# Minibinder design against Moorena CheW

The target is the chemotaxis protein CheW from Moorena, possibly a single domain of it.

Target sequence: MKNNLIYSQLNDTHLSPNHKATSFLKLVVFRIDSINFAFPIECVNKVINYTTVYSSGLNDIGIAHIDDHEIPIIDLHRRLFKSSKISTSNPARFLLIAQNTMGEGFGIPVLKTPNLIEVSVSDIRTLPESFRQADTLGIASHVAVIPQENLSLTVFLLDVNQLLPWVSQSAKRG

Starting binder: MKVSKEELKKIVREEIKEQLKREGIDPSEIESRRKYLFALAAAYAYSPNEELRKLFKKYEKEILELLKED

This is the structural model for those sequences.
């Protein structure tokens, strides 16, 4: 519920720049390969140590038993880059547990603990639909470039509702 | 603003390289087309050159098609 309102606010084309400049969003930022991704903190339940992930018979989806529930584990590296570099030389150390706007939980394997970064809404820009239709951009809805001490940090905000429905369609195709 | 496909390809690739440099990323280390597309999205959104941002918006479908060939 809360995370749906957050995405709606970011997508509102009628919001003035001054309104956006007075609002902040806390992002849970993690790195997949060389790219930084994020969820709003409201979408994140917890970060736990990596645990056994069972094959579902699908390329980028596994299943883990967490707190007496089975939840899908989305190998984001494999989904985005068609290979699982995590299991070869840099094994995943953590699972980022999050949920979509319907309350459906999922996990993302990550190499390092995510960072919490506060970002002005005015620094967050919507990705155009044509870019979201491109090969890898469909799961991201927004982008932010955040100044750091000696460089900038580019972070792609993932659309929590594009991870599970796309995964279900992929599961049926096999 | 009239731009040939070859000029457009050159402009886009140079701006992507500049965006990667602003992030502290060596452009020669980008080994996949999908990583390059994420860099394009960042350049599209955040180029400090307003004319380049307008150019990207005007030709975004053509730019995406040109990058599929790489």
């Amino acid at each position: 519920m809360k995370n749906n309102l957050i995405y709606s606010q970011l997508n509102d084309t009628h919001l003035s720049p001054n309104h956006k400049a007075t609002s902040f969003l806390k992002l849970v930022v993690f790195r997949i390969d060389s790219i930084n991704f994020a969820f709003p903190i409201e979408c994140v339940n917890k970060v736990i140590n990596y645990t056994t992930v069972y094959s579902s018979g699908l390329n980028d989806i596994g299943i883990a038993h967490i707190d007496d529930h089975e939840i899908p584990i989305i190998d984001l590296h494999r989904r985005l880059f068609k290979s699982s570099k995590i299991s070869t030389s840099n094994p995943a150390r953590f699972l980022l547990i999050a949920q979509n706007t319907m309350g459906e939980g999922f996990g993302i394997p990550v190499l390092k603990t995510p960072n919490l970064i506060e970002v002005s809404v005015s620094d967050i820009r919507t990705l155009p639909e044509s870019f979201r239709q491109a090969d890898t951009l469909g799961i991201a809805s927004h982008v932010a470039v955040i100044p750091q001490e000696n460089l900038s940090l580019t972070v792609f905000l993932l659309d929590v509702n594009q991870l599970l429905p796309w995964v279900s369609q992929s599961a049926k195709r096999g | 603003m009239k731009v040939s496909k070859e000029e457009l390809k050159k402009i886009v690739r140079e701006e992507i390289k500049e965006q990667l440099k602003r992030e502290g990323i060596d452009p020669s280390e980008i080994e996949s087309r999908r990583k390059y597309l994420f860099a394009l999205a960042a350049a599209y959104a955040y180029s400090p050159n307003e004319e380049l941002r307008k150019l990207f918006k005007k030709y975004e479908k053509e730019i995406l098609e040109l990058l599929k060939e790489d």

All structures are computed, and every reported effect rests on a prediction of the interface rather than a measurement.

## 1. R22T+F38M

R22T+F38M, in the binder's first and second helices, underperforms the starting design in silico. Neither sequence yields a reliable complex, so no contacts explain the difference. The start remains the running best.

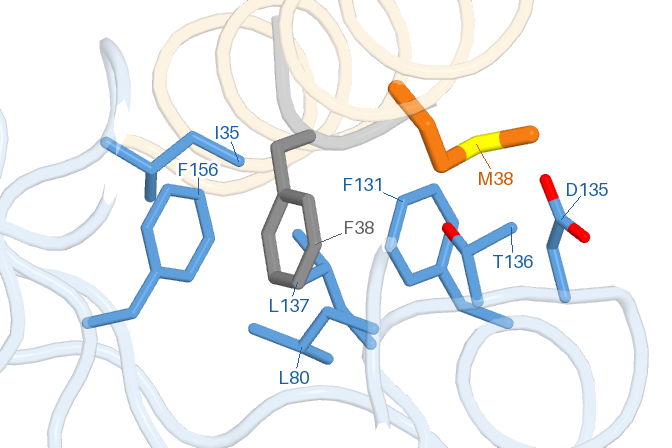
F38M near target I35, L137 and F156, with the old side chain in gray, the new one in orange and target residues in blue. Only one of the repeated predictions is pictured each time, with dashes for its possible hydrogen bonds; the text goes by what most predictions agree on, which may be fewer bonds.

## 2. F38Y+A45L

F38Y+A45L comes out far ahead in the prediction and becomes the running best. Helix 2 now has a defined placement. Y38 lies against target I35, F37, L137 and F156, a hydrophobic patch well suited to an aromatic ring. L45 packs against target R125 and V143, and its backbone hydrogen-bonds to R125. Either replacement, or both, could account for the gain.

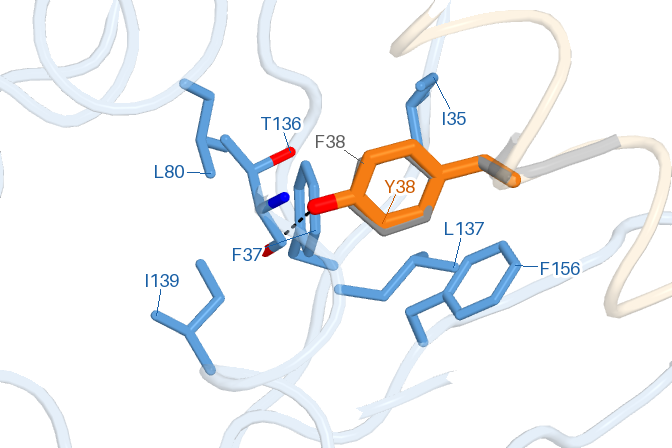
F38Y with target I35, F37, T136, L137 and F156.

## 3. Y46E+S47G

Y46E+S47G underperforms by a wide margin in silico and is dropped. In the running best, Y46 on helix 2 covers target R125, V143, A144 and V145 and hydrogen-bonds to the target backbone, while loop residue S47 makes no lasting contact. The mutant has no dependable placement. Exchanging the ring for a charge on a largely nonpolar surface is a likely cause, though glycine may also loosen the helix end.

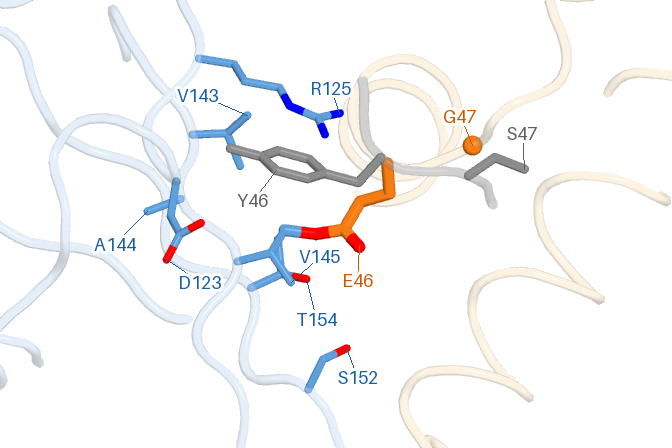
Y46E+S47G beside target D123, R125, V143 and V145.

## 4. K35Q+Y46F

The helix 2 mutant K35Q+Y46F outperforms the running best in silico and takes its place. Q35 trades the lysine's salt bridge with target D33, and its packing on target I35 and F81, for a hydrogen bond to target S34. F46 loses the tyrosine's hydrogen bonds but stays on target R125 and V143 through V145, so the hydroxyl appears dispensable.

Elsewhere, binder Q19, A41 and L45 gain contacts with target T154, L137 and L127, respectively. The two replacements cannot be credited separately.

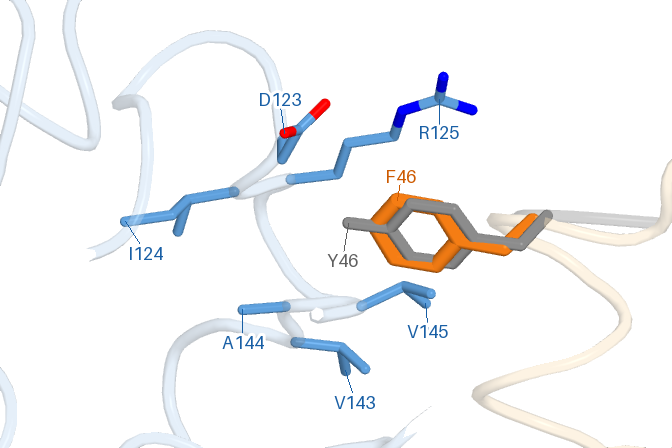
Y46F with target D123, R125, V143, A144 and V145.

## 5. Q35L+A41M

With Q35L+A41M, the design comes out far behind in the prediction, and neither replacement is kept. Binder Q35 had hydrogen-bonded to target S34, and A41 had sat against target F131, L137 and F156. The complex is now uncertain. Methionine may not fit where a methyl group already reaches the target, and leucine cannot supply glutamine's side-chain hydrogen bond.

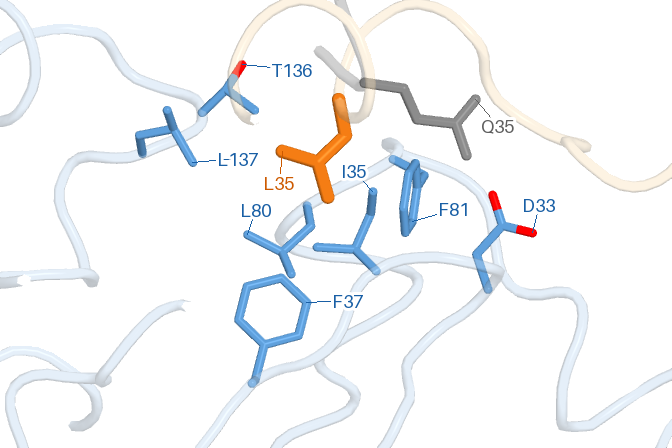
Q35L near target D33, I35 and F81.

## 6. E23D+L45I

E23D+L45I underperforms in silico, leaving the running best unchanged. On helix 1, the shorter D23 hydrogen-bonds to target S152 and T154 but loses the glutamate's packing on T154. I45 still touches target R125, yet gives up the backbone hydrogen bond and the contacts with target L127 and V143. Isoleucine branches close to the backbone and may reach this surface less well than leucine.

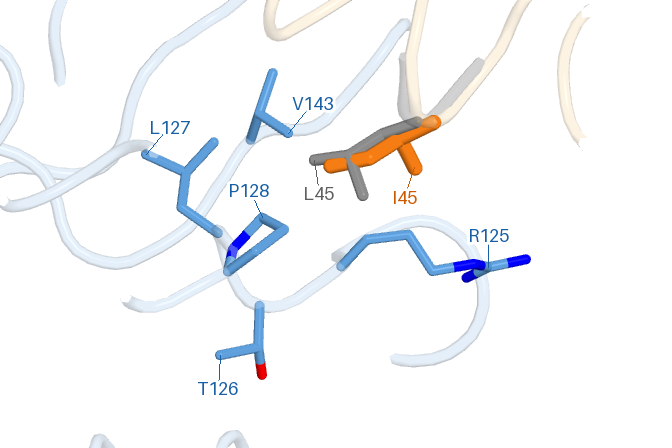
L45I with target R125, L127 and V143.

## 7. L37F+Y44N

The prediction puts L37F+Y44N, both on helix 2, behind the running best, which stays. Binder F37 keeps leucine's contact with target A134 and adds F131 and D135, but leaves L137. N44 touches target F131 without the tyrosine's contact with P128. Despite some new contacts elsewhere, binder Y38 loses a hydrogen bond to the target T136 backbone and binder A41 loses target L137, suggesting a less snug helix.

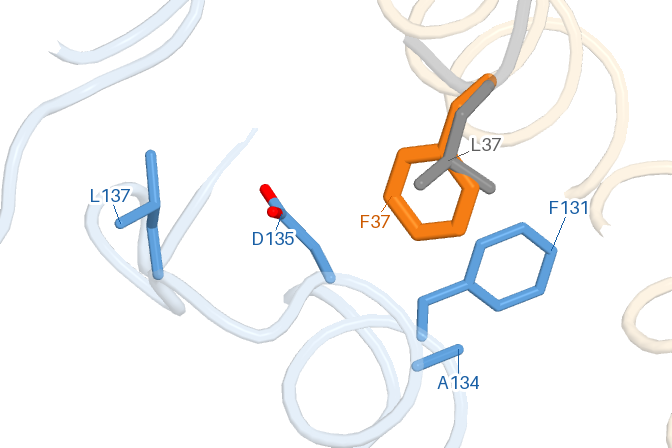
L37F with target F131, A134, D135 and L137.

## 8. L37F+A42D

L37F+A42D falls far behind in the prediction and is discarded, with no trustworthy complex to inspect. Binder L37 had rested on target A134 and L137, while A42 had only grazed target V143, T154 and F156. Because L37F still allowed a defined complex in mutant 7, suspicion falls on aspartate, whose charge would be costly to bury against these mostly nonpolar residues.

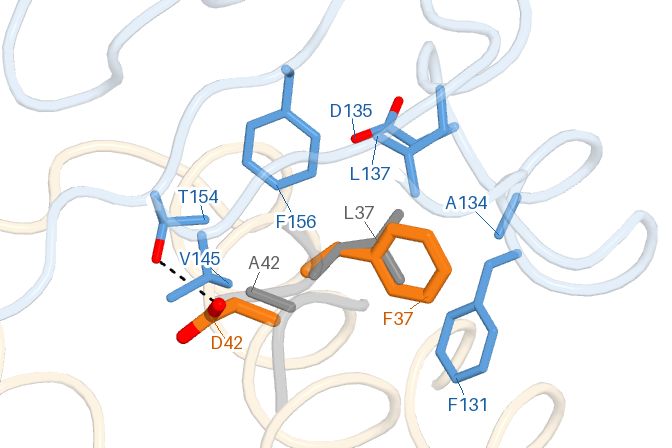
L37F+A42D near target A134, L137, T154 and F156.

## 9. Q19M+E60R

Q19M+E60R underperforms heavily in silico and is not carried forward. On helix 1, M19 loses glutamine's hydrogen bond to target T154 and hardly reaches that residue. On helix 3, R60 retains the glutamate's hydrogen bond to target S130 and its packing on S130 and F131. The lost bond or the charge reversal may contribute, but these modest contact changes do not explain so large a drop.

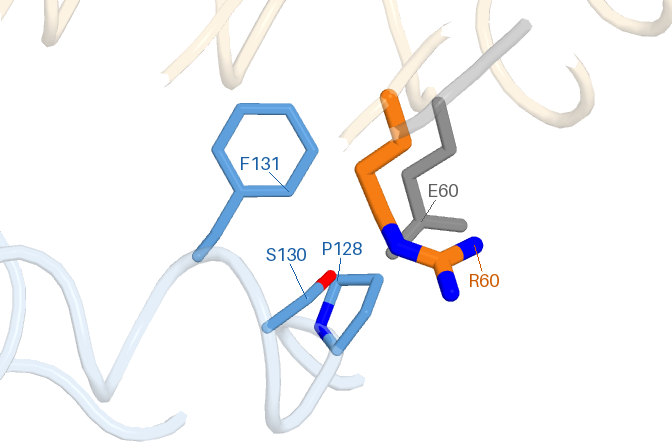
E60R with target P128, S130 and F131.

## 10. Y38N+Y44A

Y38N+Y44A comes out far behind in the prediction, so both tyrosines stay. N38 keeps target I35 and F156 but loses F37, L137 and the hydrogen bond to the T136 backbone. A44 keeps target F131 but loses P128. Binder L37, A41 and L45 each shed a contact too. Removing both rings probably leaves too little side chain to cover the hydrophobic surface.

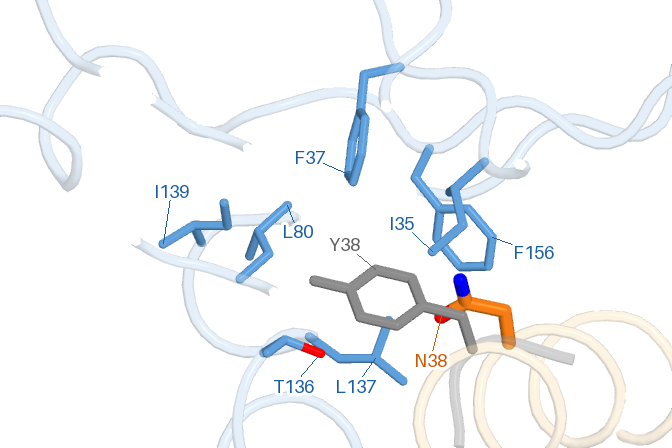
Y38N with target I35, F37, T136, L137 and F156.

## 11. E31T+E60Q

E31T+E60Q comes out about level in the prediction and is not adopted. Binder position 31, in a loop, makes no persistent target contact as either residue. Q60 reproduces the glutamate's hydrogen bond to target S130 and its packing on S130 and F131, which suggests that this site does not need a negative charge.

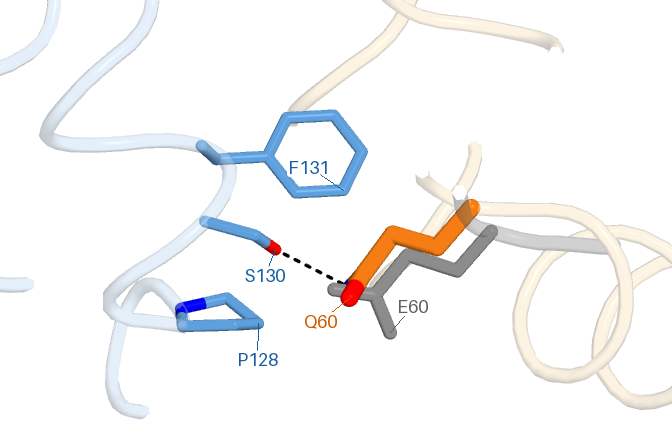
E60Q with target P128, S130 and F131.

## 12. Q19I+A41L

In silico, Q19I+A41L greatly underperforms the running best and is set aside. The mutant cannot be placed with confidence. Isoleucine cannot form the side-chain hydrogen bond that Q19 made to target T154, and leucine adds bulk where A41 met target F131, L137 and F156. Together with mutant 5, this hints at little room around position 41, although neither tests it alone.

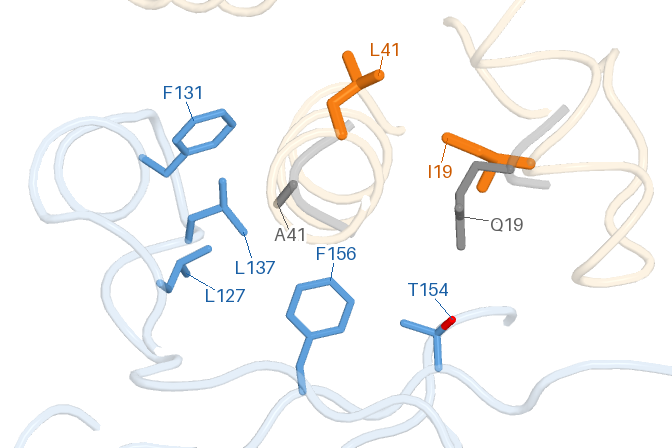
Q19I+A41L overlaid on the earlier design's pose, near target F131, L137, T154 and F156.

## 13. A39L+E60Q

A39L+E60Q outperforms the running best in silico, and both replacements are carried forward. Where A39 on helix 2 made no stable contact, leucine reaches target I35. Q60 still hydrogen-bonds to target S130 and packs on F131. Since E60Q accompanied no change in mutant 11, the added hydrophobic contact is the likelier source of the gain.

Binder E23 also gains target L153, and binder E29 takes over from Q35 in hydrogen-bonding to target S34. The bond from binder Q19 to target T154 disappears, so it does not seem essential.

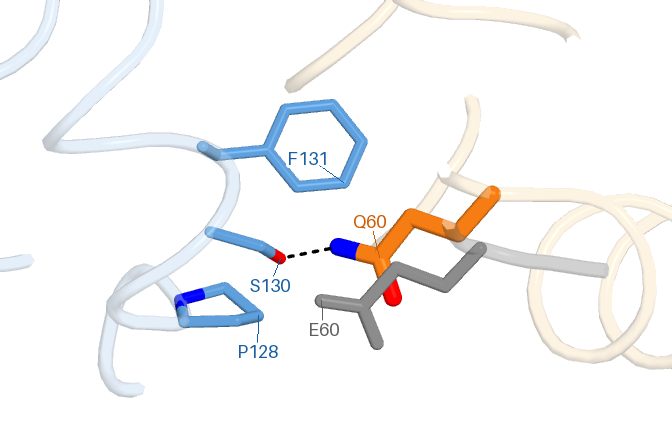
E60Q beside target P128, S130 and F131.

## 14. I25R+K57E

I25R+K57E comes out far behind in the prediction, and the running best holds. Loop residue I25 had only brushed target S34. R25 makes no consistent contact, nor does position 57 on helix 3 before or after. Yet the binder shifts, with E23 losing its packing on target L153 and T154, and E29 its bond to target S34. The effect may be indirect, through the binder's own shape.

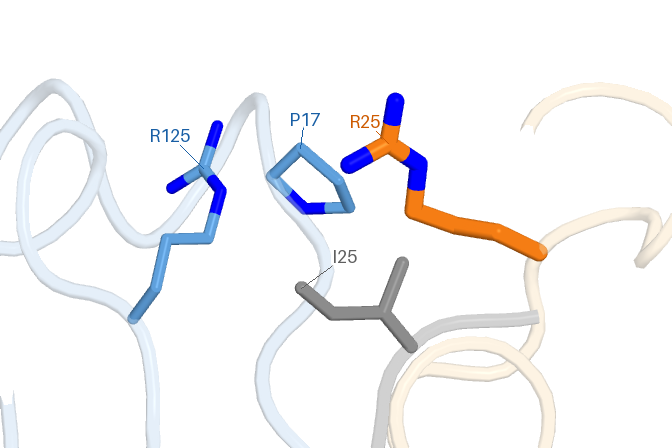
I25R with the old binder overlaid on the new pose, near target P17 and R125.

## 15. I25R+L64F

I25R+L64F underperforms sharply in silico and is not retained. Binder L64 on helix 3 had packed against target S130 and F131, but the mutant has no credible placement. Phenylalanine could crowd that site, although the accompanying I25R may be enough to explain the loss.

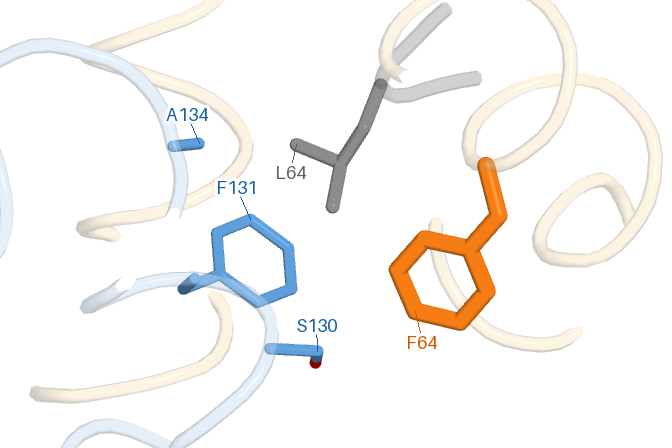
L64F overlaid on the earlier design's pose, near target S130, F131 and A134.

## 16. I25R+Y36D

The prediction places I25R+Y36D far behind, with no well-defined complex, and the running best stands. Y36 on helix 2 had no regular target contact and I25 very little, so lost contacts explain little. All three mutants containing I25R fare much worse, suggesting that isoleucine supports the binder's fold, though it is never changed alone.

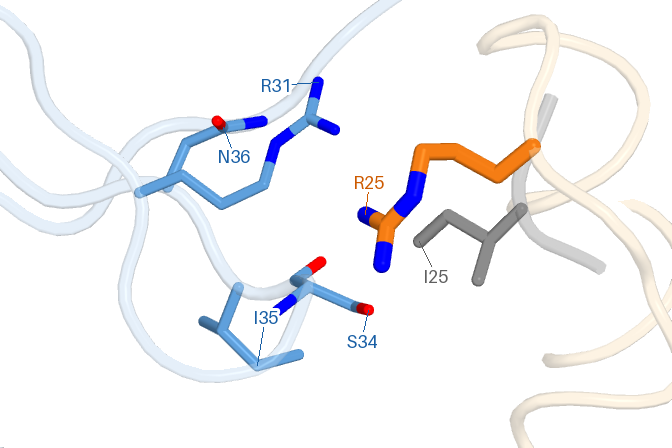
I25R overlaid on the earlier design's pose, near target R31, S34, I35 and N36.

## What the predictions favor

The best design is mutant 13, which carries K35Q+F38Y+A39L+A45L+Y46F+E60Q. It comes out far ahead of the start, with a confidently predicted interface.

Final binder: MKVSKEELKKIVREEIKEQLKREGIDPSEIESRRQYLYLLAAAYLFSPNEELRKLFKKYQKEILELLKED

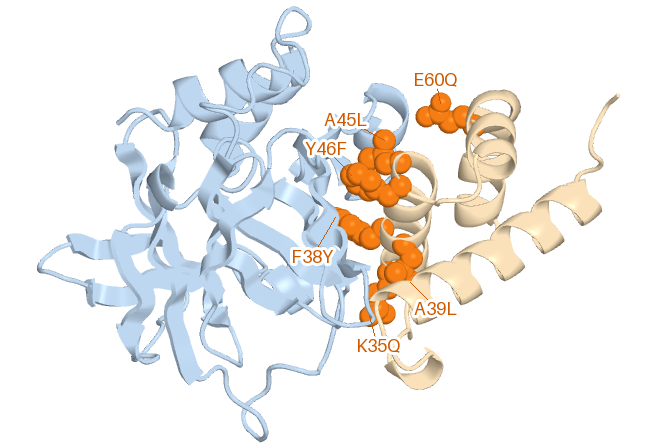
The final complex, with the target in pale blue, the binder in pale orange and side chains that differ from the start as orange spheres.

The predictions favor a largely hydrophobic face on binder helix 2. Tyrosine at 38 covers target I35, F37, F81, L137 and F156 and hydrogen-bonds to T136. Leucines at 37 and 39 reach target L137 and I35, respectively. Farther along, the favored pattern is an aromatic ring at 44 against target P128 and F131, leucine at 45 against R125 and V143, and an aromatic ring at 46 against R125 and V143 through V145. Alanines at 41 and 42 probably let the helix sit close.

Polar side chains line the edges. Binder E23 hydrogen-bonds to target T154, E29 to S34, Q35 to the D33 backbone and Q60 to S130. Binder R33 and R34 form salt bridges with target D135, while binder L64 adds packing on target F131.

The predictions disfavor bulk at binder position 41, acidic residues at 42 or 46, small residues at 38 and 44, phenylalanine at 37, isoleucine at 45, nonpolar replacements at 19 and arginine at 25. Each of these preferences is inferred from paired replacements, so its individual effect remains uncertain.